# Fitting a nanobody to a helical face of a Ciona syntaxin-family protein

A surface that mixes hydrophobic side chains with carboxylates poses a chemical problem: a binder must cover the former without stranding the latter away from water or a polar partner. The site here was such a surface, on a Syntaxin 6/10/61 N-terminal domain-containing protein from Ciona intestinalis. The binder was a 126-residue nanobody, numbered sequentially. All structures and binding effects below were computed rather than measured.

Target sequence, possibly a single domain: MSVEDPFFVVKSEVEKSINNCRELHSRWRDMLNETKSMKRGDYDKVSNDLRNGLRSIEWDLEDLDETIGIVECNPAKFRIDGSELSARRDFISATRNRIVEMKNELNDPQAKAKADKLLRNNLLQNGLNHKKDKDRYSRLHIANENENNAFIDDH

Starting nanobody: QVQLVESGGGSVQAGGSLRLSCAASGNTSSIGIMGWFRQAPGKEREGVAALRTSSGRTYYADSVKGRFTVSLDNAKNTVYLQMNSLKPEDTALYYCAAMDWALRLLWKNKEYYNYWGQGTQVTVSA

Predicted structure:
């Protein structure tokens, strides 16, 4: 039995990876559009996983481009018809466009500004909660003079 | 055609080190990935480490990350596997292999490797 054409094996894995990036991208959008605040750790994980996933797919697309060049340099050896080569180029091009779209949204200044606001809102909230948690000075009765921290409510 | 000849196997105690060599000859300019596989008794041959010849980018199985290093000497057409902090579970017949395709997602897939050495035994005693 011959092995599968490596293009189709890698294409299948790229399709799984792009679907995972689409899920991460959807979560990223939801965090920005559906919340009043968000934790830095949660945001960083989703955005970094998405950026790393997109970068990995870019590397795989470069590898797939190389296979097309190898076939074009040795057409008699590989015997892949022009219709199939065109379909391979179309897949690479379409996938690259989907990646660029997600990268552009991640890098949009308005999205960055919205993320910074939501992270700042959580820092203000978290700072209030941290003061309460850090008040382990129950043995040091003296210094805890401001139990009602003023806070800024951000809409 | 490409011929691959491994050397450097042997016996060592746990915690020790070994360096495997794989000399490549023939039409080596067509090689996209050079890799190391291993096969322990009763187990399937598994990918250990690999190197993309055009960029020098390396790939490792989780079980060997931080302990094994793959490298290439272009002048000698020789790939090395430096194995440090060896464990009894590293005992296996180690194979050098080469793939024509430079497809990183396939670096563990033995069925895509076109050329294989005969193997060199590594034995790690407790």
């Amino acid at each position: 039995m011959s092995v599968e054409d490596p293009f189709f094996v890698v294409k299948s894995e790229v399709e799984k990876s792009i679907n995972n990036c689409r899920e991460l991208h959807s979560r990223w959008r939801d965090m920005l559009n559906e919340t009043k605040s968000m934790k830095r750790g949660d945001y960083d994980k989703v955005s970094n996983d998405l950026r790393n996933g997109l970068r990995s797919i870019e590397w795989d697309l470069e590898d797939l481009d190389e296979t097309i060049g190898i076939v074009e340099c040795n057409p008699a050896k590989f015997r892949i018809d022009g219709s199939e080569l065109s379909a391979r180029r179309d897949f690479i091009s379409a996938t690259r466009n989907r990646i660029v779209e997600m990268k552009n949204e991640l890098n949009d200044p308005q999205a960055k500004a919205k993320a910074d606001k939501l992270l700042r809102n959580n820092l203000l909230q978290n700072g209030l909660n941290h003061k309460k948690d850090k008040d382990r000075y129950s043995r040091l009765h003296i210094a805890n003079e401001n139990e009602n921290n003023a806070f800024i409510d951000d809409h | 055609q490409v011929q691959l000849v491994e050397s450097g196997g042997g016996s060592v105690q746990a915690g020790g080190s070994l360096r495997l060599s794989c000399a490549a000859s023939g039409n080596t300019s067509s090689i996209g990935i050079m890799g190391w596989f291993r096969q322990a008794p009763g187990k399937e041959r598994e990918g250990v480490a690999a190197l993309r010849t055009s960029s020098g980018r390396t790939y490792y199985a989780d079980s060997v990350k931080g302990r094994f290093t793959v490298s290439l000497d272009n002048a000698k057409n020789t790939v090395y596997l430096q194995m440090n902090s060896l464990k009894p579970e590293d005992t296996a017949l180690y194979y050098c292999a080469a793939m024509d395709w430079a497809l990183r997602l396939l670096w563990k897939n033995k069925e895509y490797y076109n050329y294989w050495g005969q193997g060199t035994q590594v034995t790690v005693s407790a």

At the outset, the binder's CDR3 loop lay across the target's Pro6, Val10, Thr67 and Ile70, while binder arginines paired with the acidic Asp60, Asp63 and Glu66. Each variant was built on and compared with the best design so far, called the reference.

## 1. Arg104 to Asn and Tyr112 to Ile

Changing Arg104 to Asn and Tyr112 to Ile severely hurt predicted binding. In the binder's CDR3, Arg104 had formed a salt bridge with target Asp60, and Tyr112 had rested against target Val3, Glu4 and Pro6. The variant could not be placed reliably, so the loss could not be traced to either substitution.

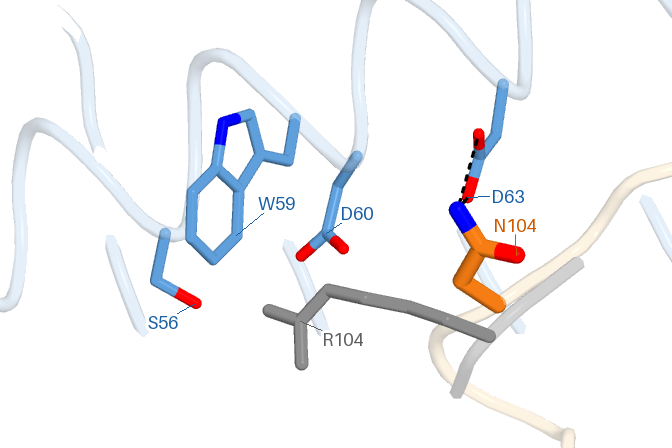
Arg104 to Asn near target Trp59, Asp60 and Asp63, with the old side chain gray, the new one orange and target residues blue. Here and below, any dashes link polar atoms that lie close in one sampled model; the discussion ignores those that don't recur across predictions.

## 2. Tyr112 to Lys

Benchmarked against the reference, the Tyr112 to Lys variant ranked far lower for predicted binding. Lysine gained a salt bridge with target Glu4 but gave up tyrosine's packing and its hydrogen bond to the Glu4 backbone. Binder Leu105 also lost touch with target Val10. A probably exposed ion pair seemed a poor exchange for a well-seated phenol ring.

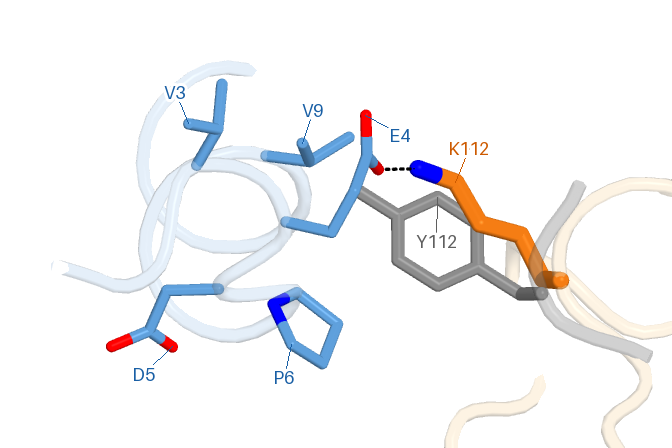
Tyr112 to Lys beside target Val3, Glu4 and Pro6.

## 3. Gly32 to Met and Ala102 to His

Put simply, Gly32 to Met with Ala102 to His made the modelled binder stick far less tightly. Gly32, in CDR1, had made no lasting target contact, and Ala102, in CDR3, had only grazed target Asp63 and Glu66. Either larger side chain might have crowded the loops, but no dependable pose emerged to show this.

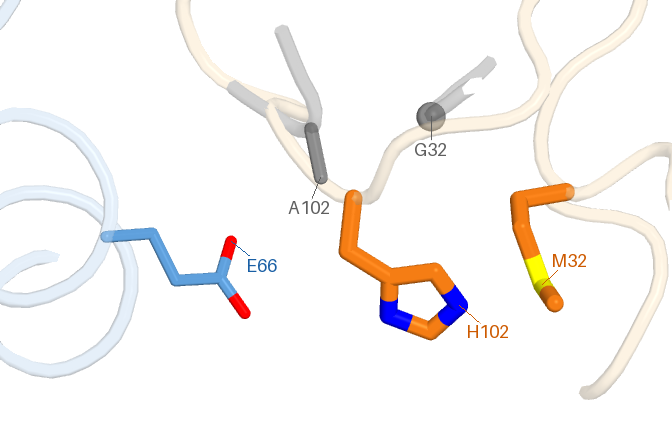
Gly32 to Met and Ala102 to His, with target Glu66.

## 4. Leu105 to Ile

Here is what Leu105 to Ile did: it left predicted affinity about unchanged. This CDR3 residue still lay against target Val10 and Asp60, and now reached Glu13 too. The position apparently tolerated a shift in branching, and the reference kept leucine.

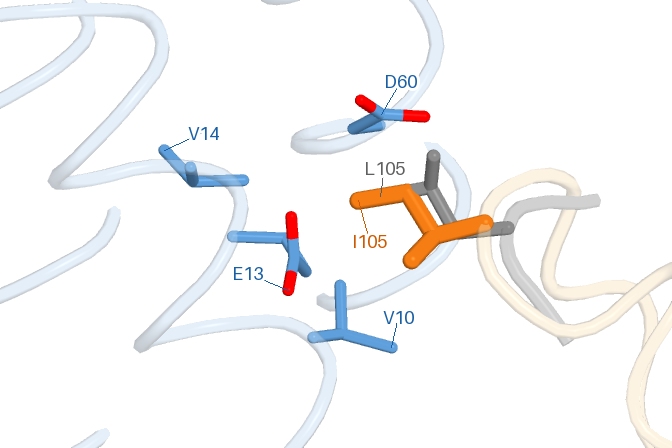
Leu105 to Ile among target Val10, Glu13 and Asp60.

## 5. Arg104 to Lys and Leu106 to Phe

As a result of Arg104 to Lys and Leu106 to Phe, predicted affinity fell sharply. Lysine preserved the salt bridge to target Asp60 and the backbone hydrogen bond to Asp63, while phenylalanine covered target Pro6, Val9 and Val10 as leucine had. However, binder Leu105 left Asp60, and binder Tyr112 lost its hydrogen bond to Glu4. One or both substitutions may have disturbed the surrounding CDR3.

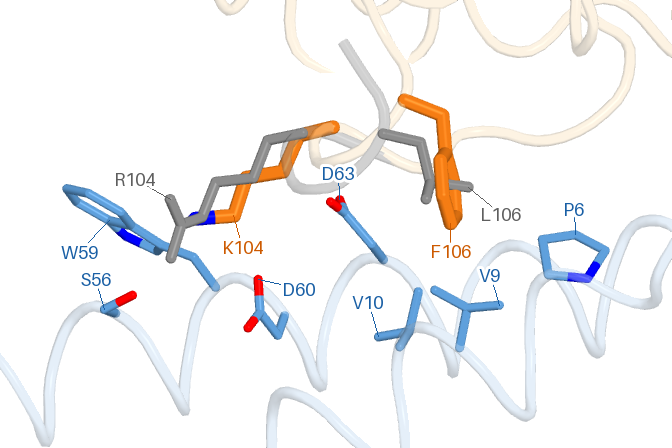
Arg104 to Lys and Leu106 to Phe, with target Pro6, Val9, Val10, Asp60 and Asp63.

## 6. Arg52 to Lys

Computationally, the binder carrying Arg52 to Lys bound more favorably than the reference. This CDR2 residue formed salt bridges with target Asp63 and Glu66 before and after, so the contacts did not explain the gain. Lysine's compact charged group may have fitted better between the carboxylates. This variant became the reference.

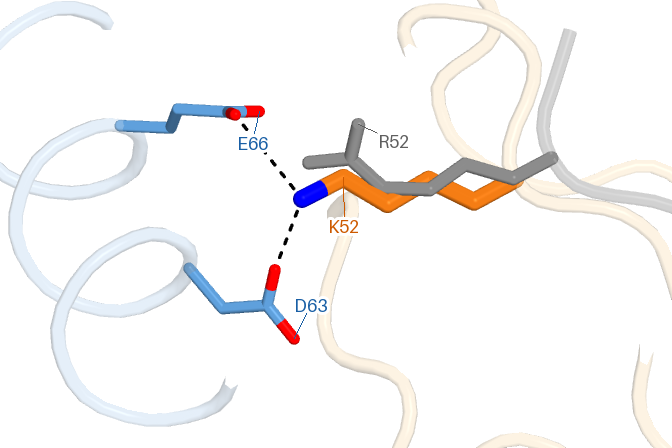
Arg52 to Lys beside target Asp63 and Glu66.

## 7. Arg57 to Trp

The Arg57 to Trp change was roughly neutral for predicted binding. Arginine, in CDR2, had leaned on target Trp59, whereas tryptophan found no stable partner. Binder Ser29 and Ser30 picked up contacts with target Asn74, Lys77 and Phe78, while binder Trp101 lost target Ile70 and binder Leu105 lost target Asp60. These shifts may have cancelled, and Arg57 stayed.

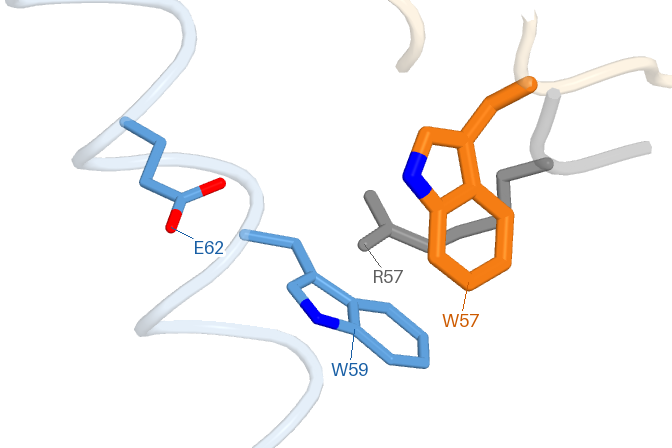
Arg57 to Trp near target Trp59 and Glu62.

## 8. Leu105 to Lys

Against the reference, the Leu105 to Lys variant ranked about equally for predicted binding. Lysine left target Val10, lay along Glu13 and formed a salt bridge with Asp60. The binder's Ser29 and Ser30 contacts reappeared, and its Trp101 again lost Ile70. Lying between hydrophobic and acidic surfaces, position 105 seemed able to use either. Leucine was retained.

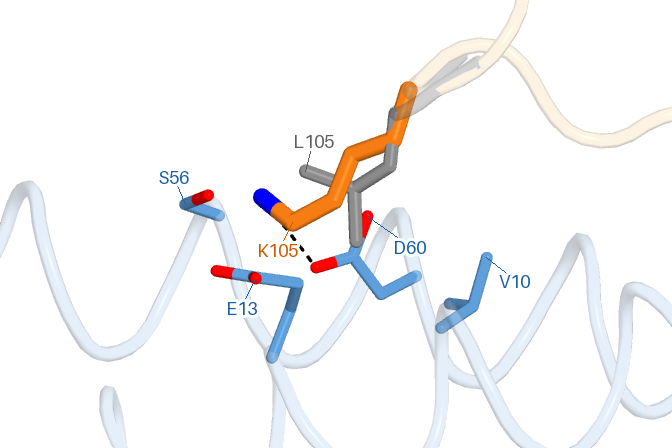
Leu105 to Lys among target Val10, Glu13 and Asp60.

## 9. Ala102 to Pro and Glu111 to Asn

In short, Ala102 to Pro with Glu111 to Asn made the binder stick more tightly in the model. Where alanine had scarcely met the target, proline nestled against Glu66 and Ile70, and binder Leu103 additionally reached target Leu64. Position 111, also in CDR3, only brushed target Val3 before and after. Proline may have stiffened the loop, and asparagine removed a negative charge near an acidic target, but their contributions were not separated. Both entered the reference.

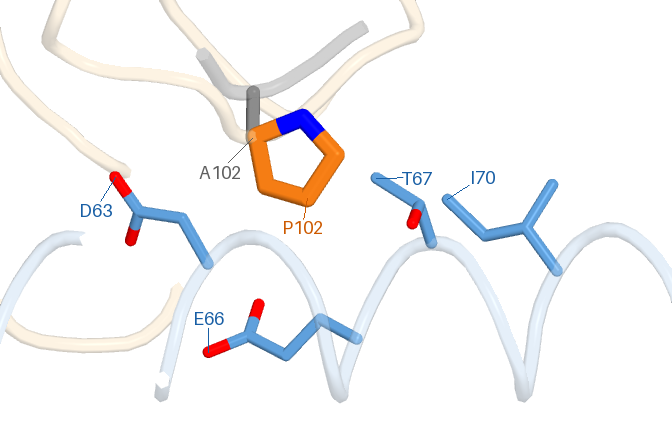
Ala102 to Pro beside target Asp63, Glu66, Thr67 and Ile70.

## 10. Ser54 to Asn and Pro102 to Val

Here is what Ser54 to Asn and Pro102 to Val did together: they greatly lowered predicted affinity. Asparagine, in CDR2, kept serine's hydrogen bond to target Glu66, valine kept proline's contacts with Glu66 and Ile70, and binder Asp100 gained a salt bridge with target Lys77. None of this explained the drop. Losing proline's backbone constraint was one possible cause, and the larger residue at 54 another.

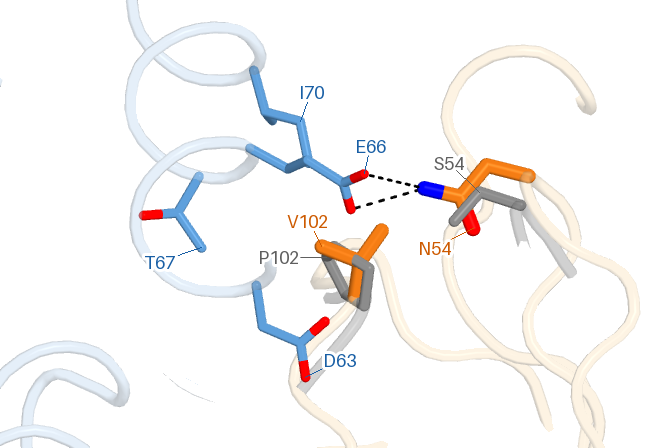
Ser54 to Asn and Pro102 to Val, with target Glu66 and Ile70.

## 11. Arg57 to Leu and Leu103 to Glu

Following Arg57 to Leu and Leu103 to Glu, computed affinity decreased steeply. Leu57 lost contact with target Trp59. Glu103 lost target Pro6 and placed a carboxylate among Val10, Leu64, Thr67 and the like-charged Asp63. The pose moved, and binder Arg104 traded target Asp60 for Glu62. Since the Trp59 contact had been dispensable in variant 7, burying an acid at this central CDR3 position was the likelier cause.

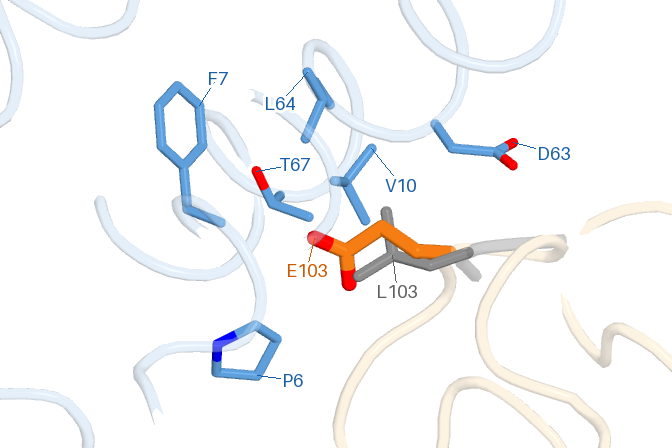
Leu103 to Glu among target Pro6, Val10, Asp63, Leu64 and Thr67.

## 12. Ser54 to Asn and Leu106 to Met

Computationally, the binder carrying Ser54 to Asn and Leu106 to Met bound less favorably than the reference. Asn54 maintained the hydrogen bond to target Glu66, but methionine touched target Val9 instead of Pro6 and Val10. The binder shifted, its Leu105 gaining target Glu13 and its Leu103 losing target Leu64. Leucine's branched shape may have fitted better, although Asn54 could also have contributed.

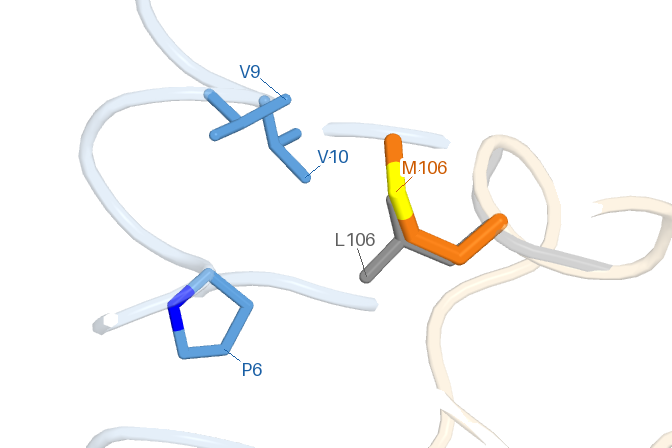
Leu106 to Met beside target Pro6, Val9 and Val10.

## 13. Trp101 to Thr and Arg104 to Asn

Changing Trp101 to Thr and Arg104 to Asn badly hurt predicted binding. The CDR3 tryptophan had spanned target Pro6, Thr67, Ile70, Val71 and Phe78, whereas threonine hardly reached Pro6. Asn104 hydrogen-bonded to target Asp63, but the salt bridge to Asp60 was gone and the pose changed. Lost hydrophobic cover and lost charge pairing were both plausible causes.

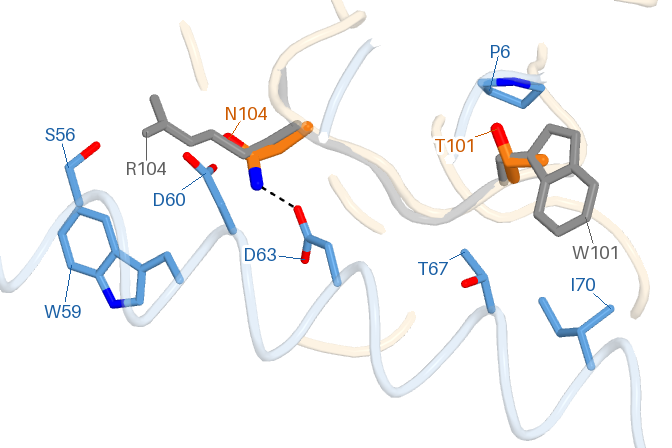
Trp101 to Thr and Arg104 to Asn, with target Pro6, Asp60, Asp63, Thr67 and Ile70.

## 14. Gly56 to Arg and Thr58 to Ser

Benchmarked against the reference, the Gly56 to Arg and Thr58 to Ser variant ranked about level for predicted binding. Neither CDR2 position engaged the target consistently before or after, so the added charge presumably had no partner. Neither substitution was kept.

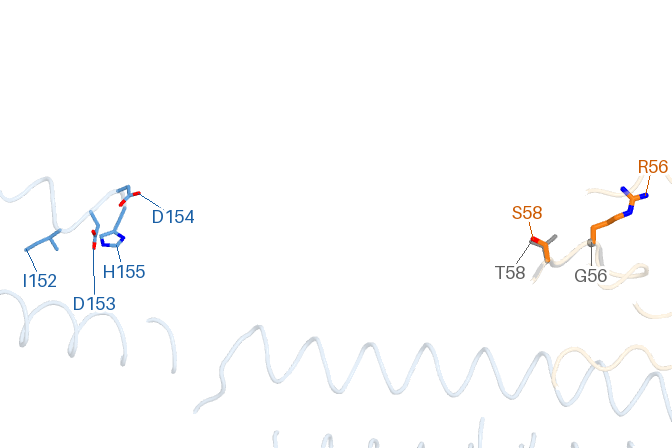
Gly56 to Arg and Thr58 to Ser, with target Ile152, Asp153, Asp154 and His155.

## 15. Ser54 to Gln and Tyr112 to His

Put simply, Ser54 to Gln with Tyr112 to His made the modelled binder stick less tightly. Glutamine lost the hydrogen bond to target Glu66. Histidine only skimmed target Val3, Glu4, Pro6 and Val9, without tyrosine's bond to the Glu4 backbone. A new salt bridge between binder Asp100 and target Lys77 apparently did not compensate.

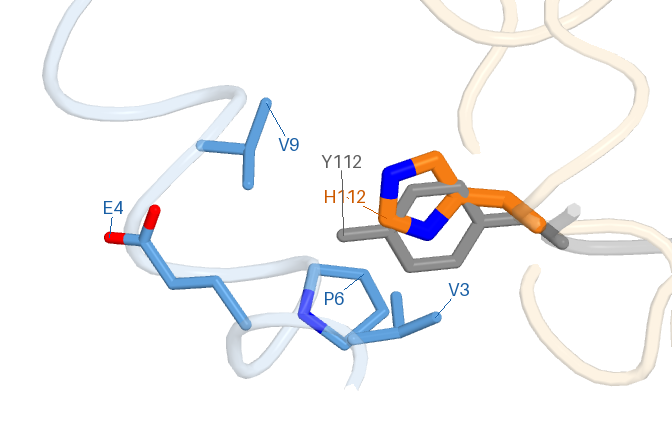
Tyr112 to His beside target Val3, Glu4, Pro6 and Val9.

## What this target wants from a binder

The best design carried Arg52 to Lys, Ala102 to Pro and Glu111 to Asn. Its predicted binding far surpassed that of the starting nanobody, and its interface was modelled with confidence.

Final nanobody: QVQLVESGGGSVQAGGSLRLSCAASGNTSSIGIMGWFRQAPGKEREGVAALKTSSGRTYYADSVKGRFTVSLDNAKNTVYLQMNSLKPEDTALYYCAAMDWPLRLLWKNKNYYNYWGQGTQVTVSA

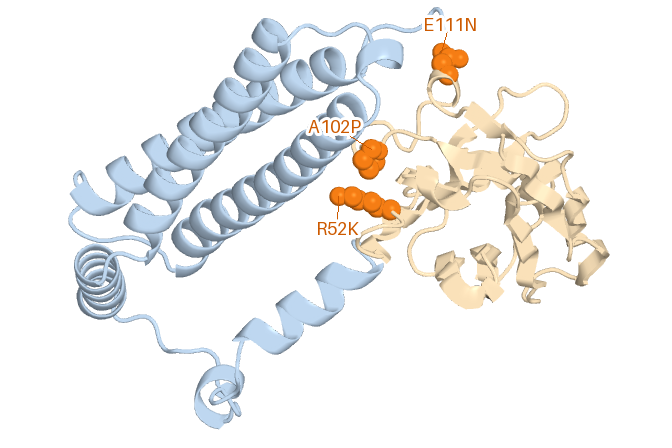
The final complex, with the target pale blue, the binder pale orange and side chains that differ from the start as orange spheres.

The predictions favored a hydrophobic CDR3: a large aromatic at 101 over target Ile70, Val71 and Phe78, proline at 102 alongside Asn111, and leucines at 103 and 106 over target Pro6 and Val10. Tyrosine at 112 supplied both ring packing and a hydrogen bond to the target's Glu4 backbone.

For the target's acids, they favored lysine at 52 against Asp63 and Glu66, arginine at 104 against Asp60, and serine at 54 against Glu66. Binder positions 56, 57, 58 and 105 tolerated some change without benefit.

They argued against an acid at 103, a small residue at 101, and replacing Ser54, Arg104, Leu106 or Tyr112, although only Tyr112 among these was changed alone. Above all, a new salt bridge did not reliably improve predicted binding, especially when it cost established packing.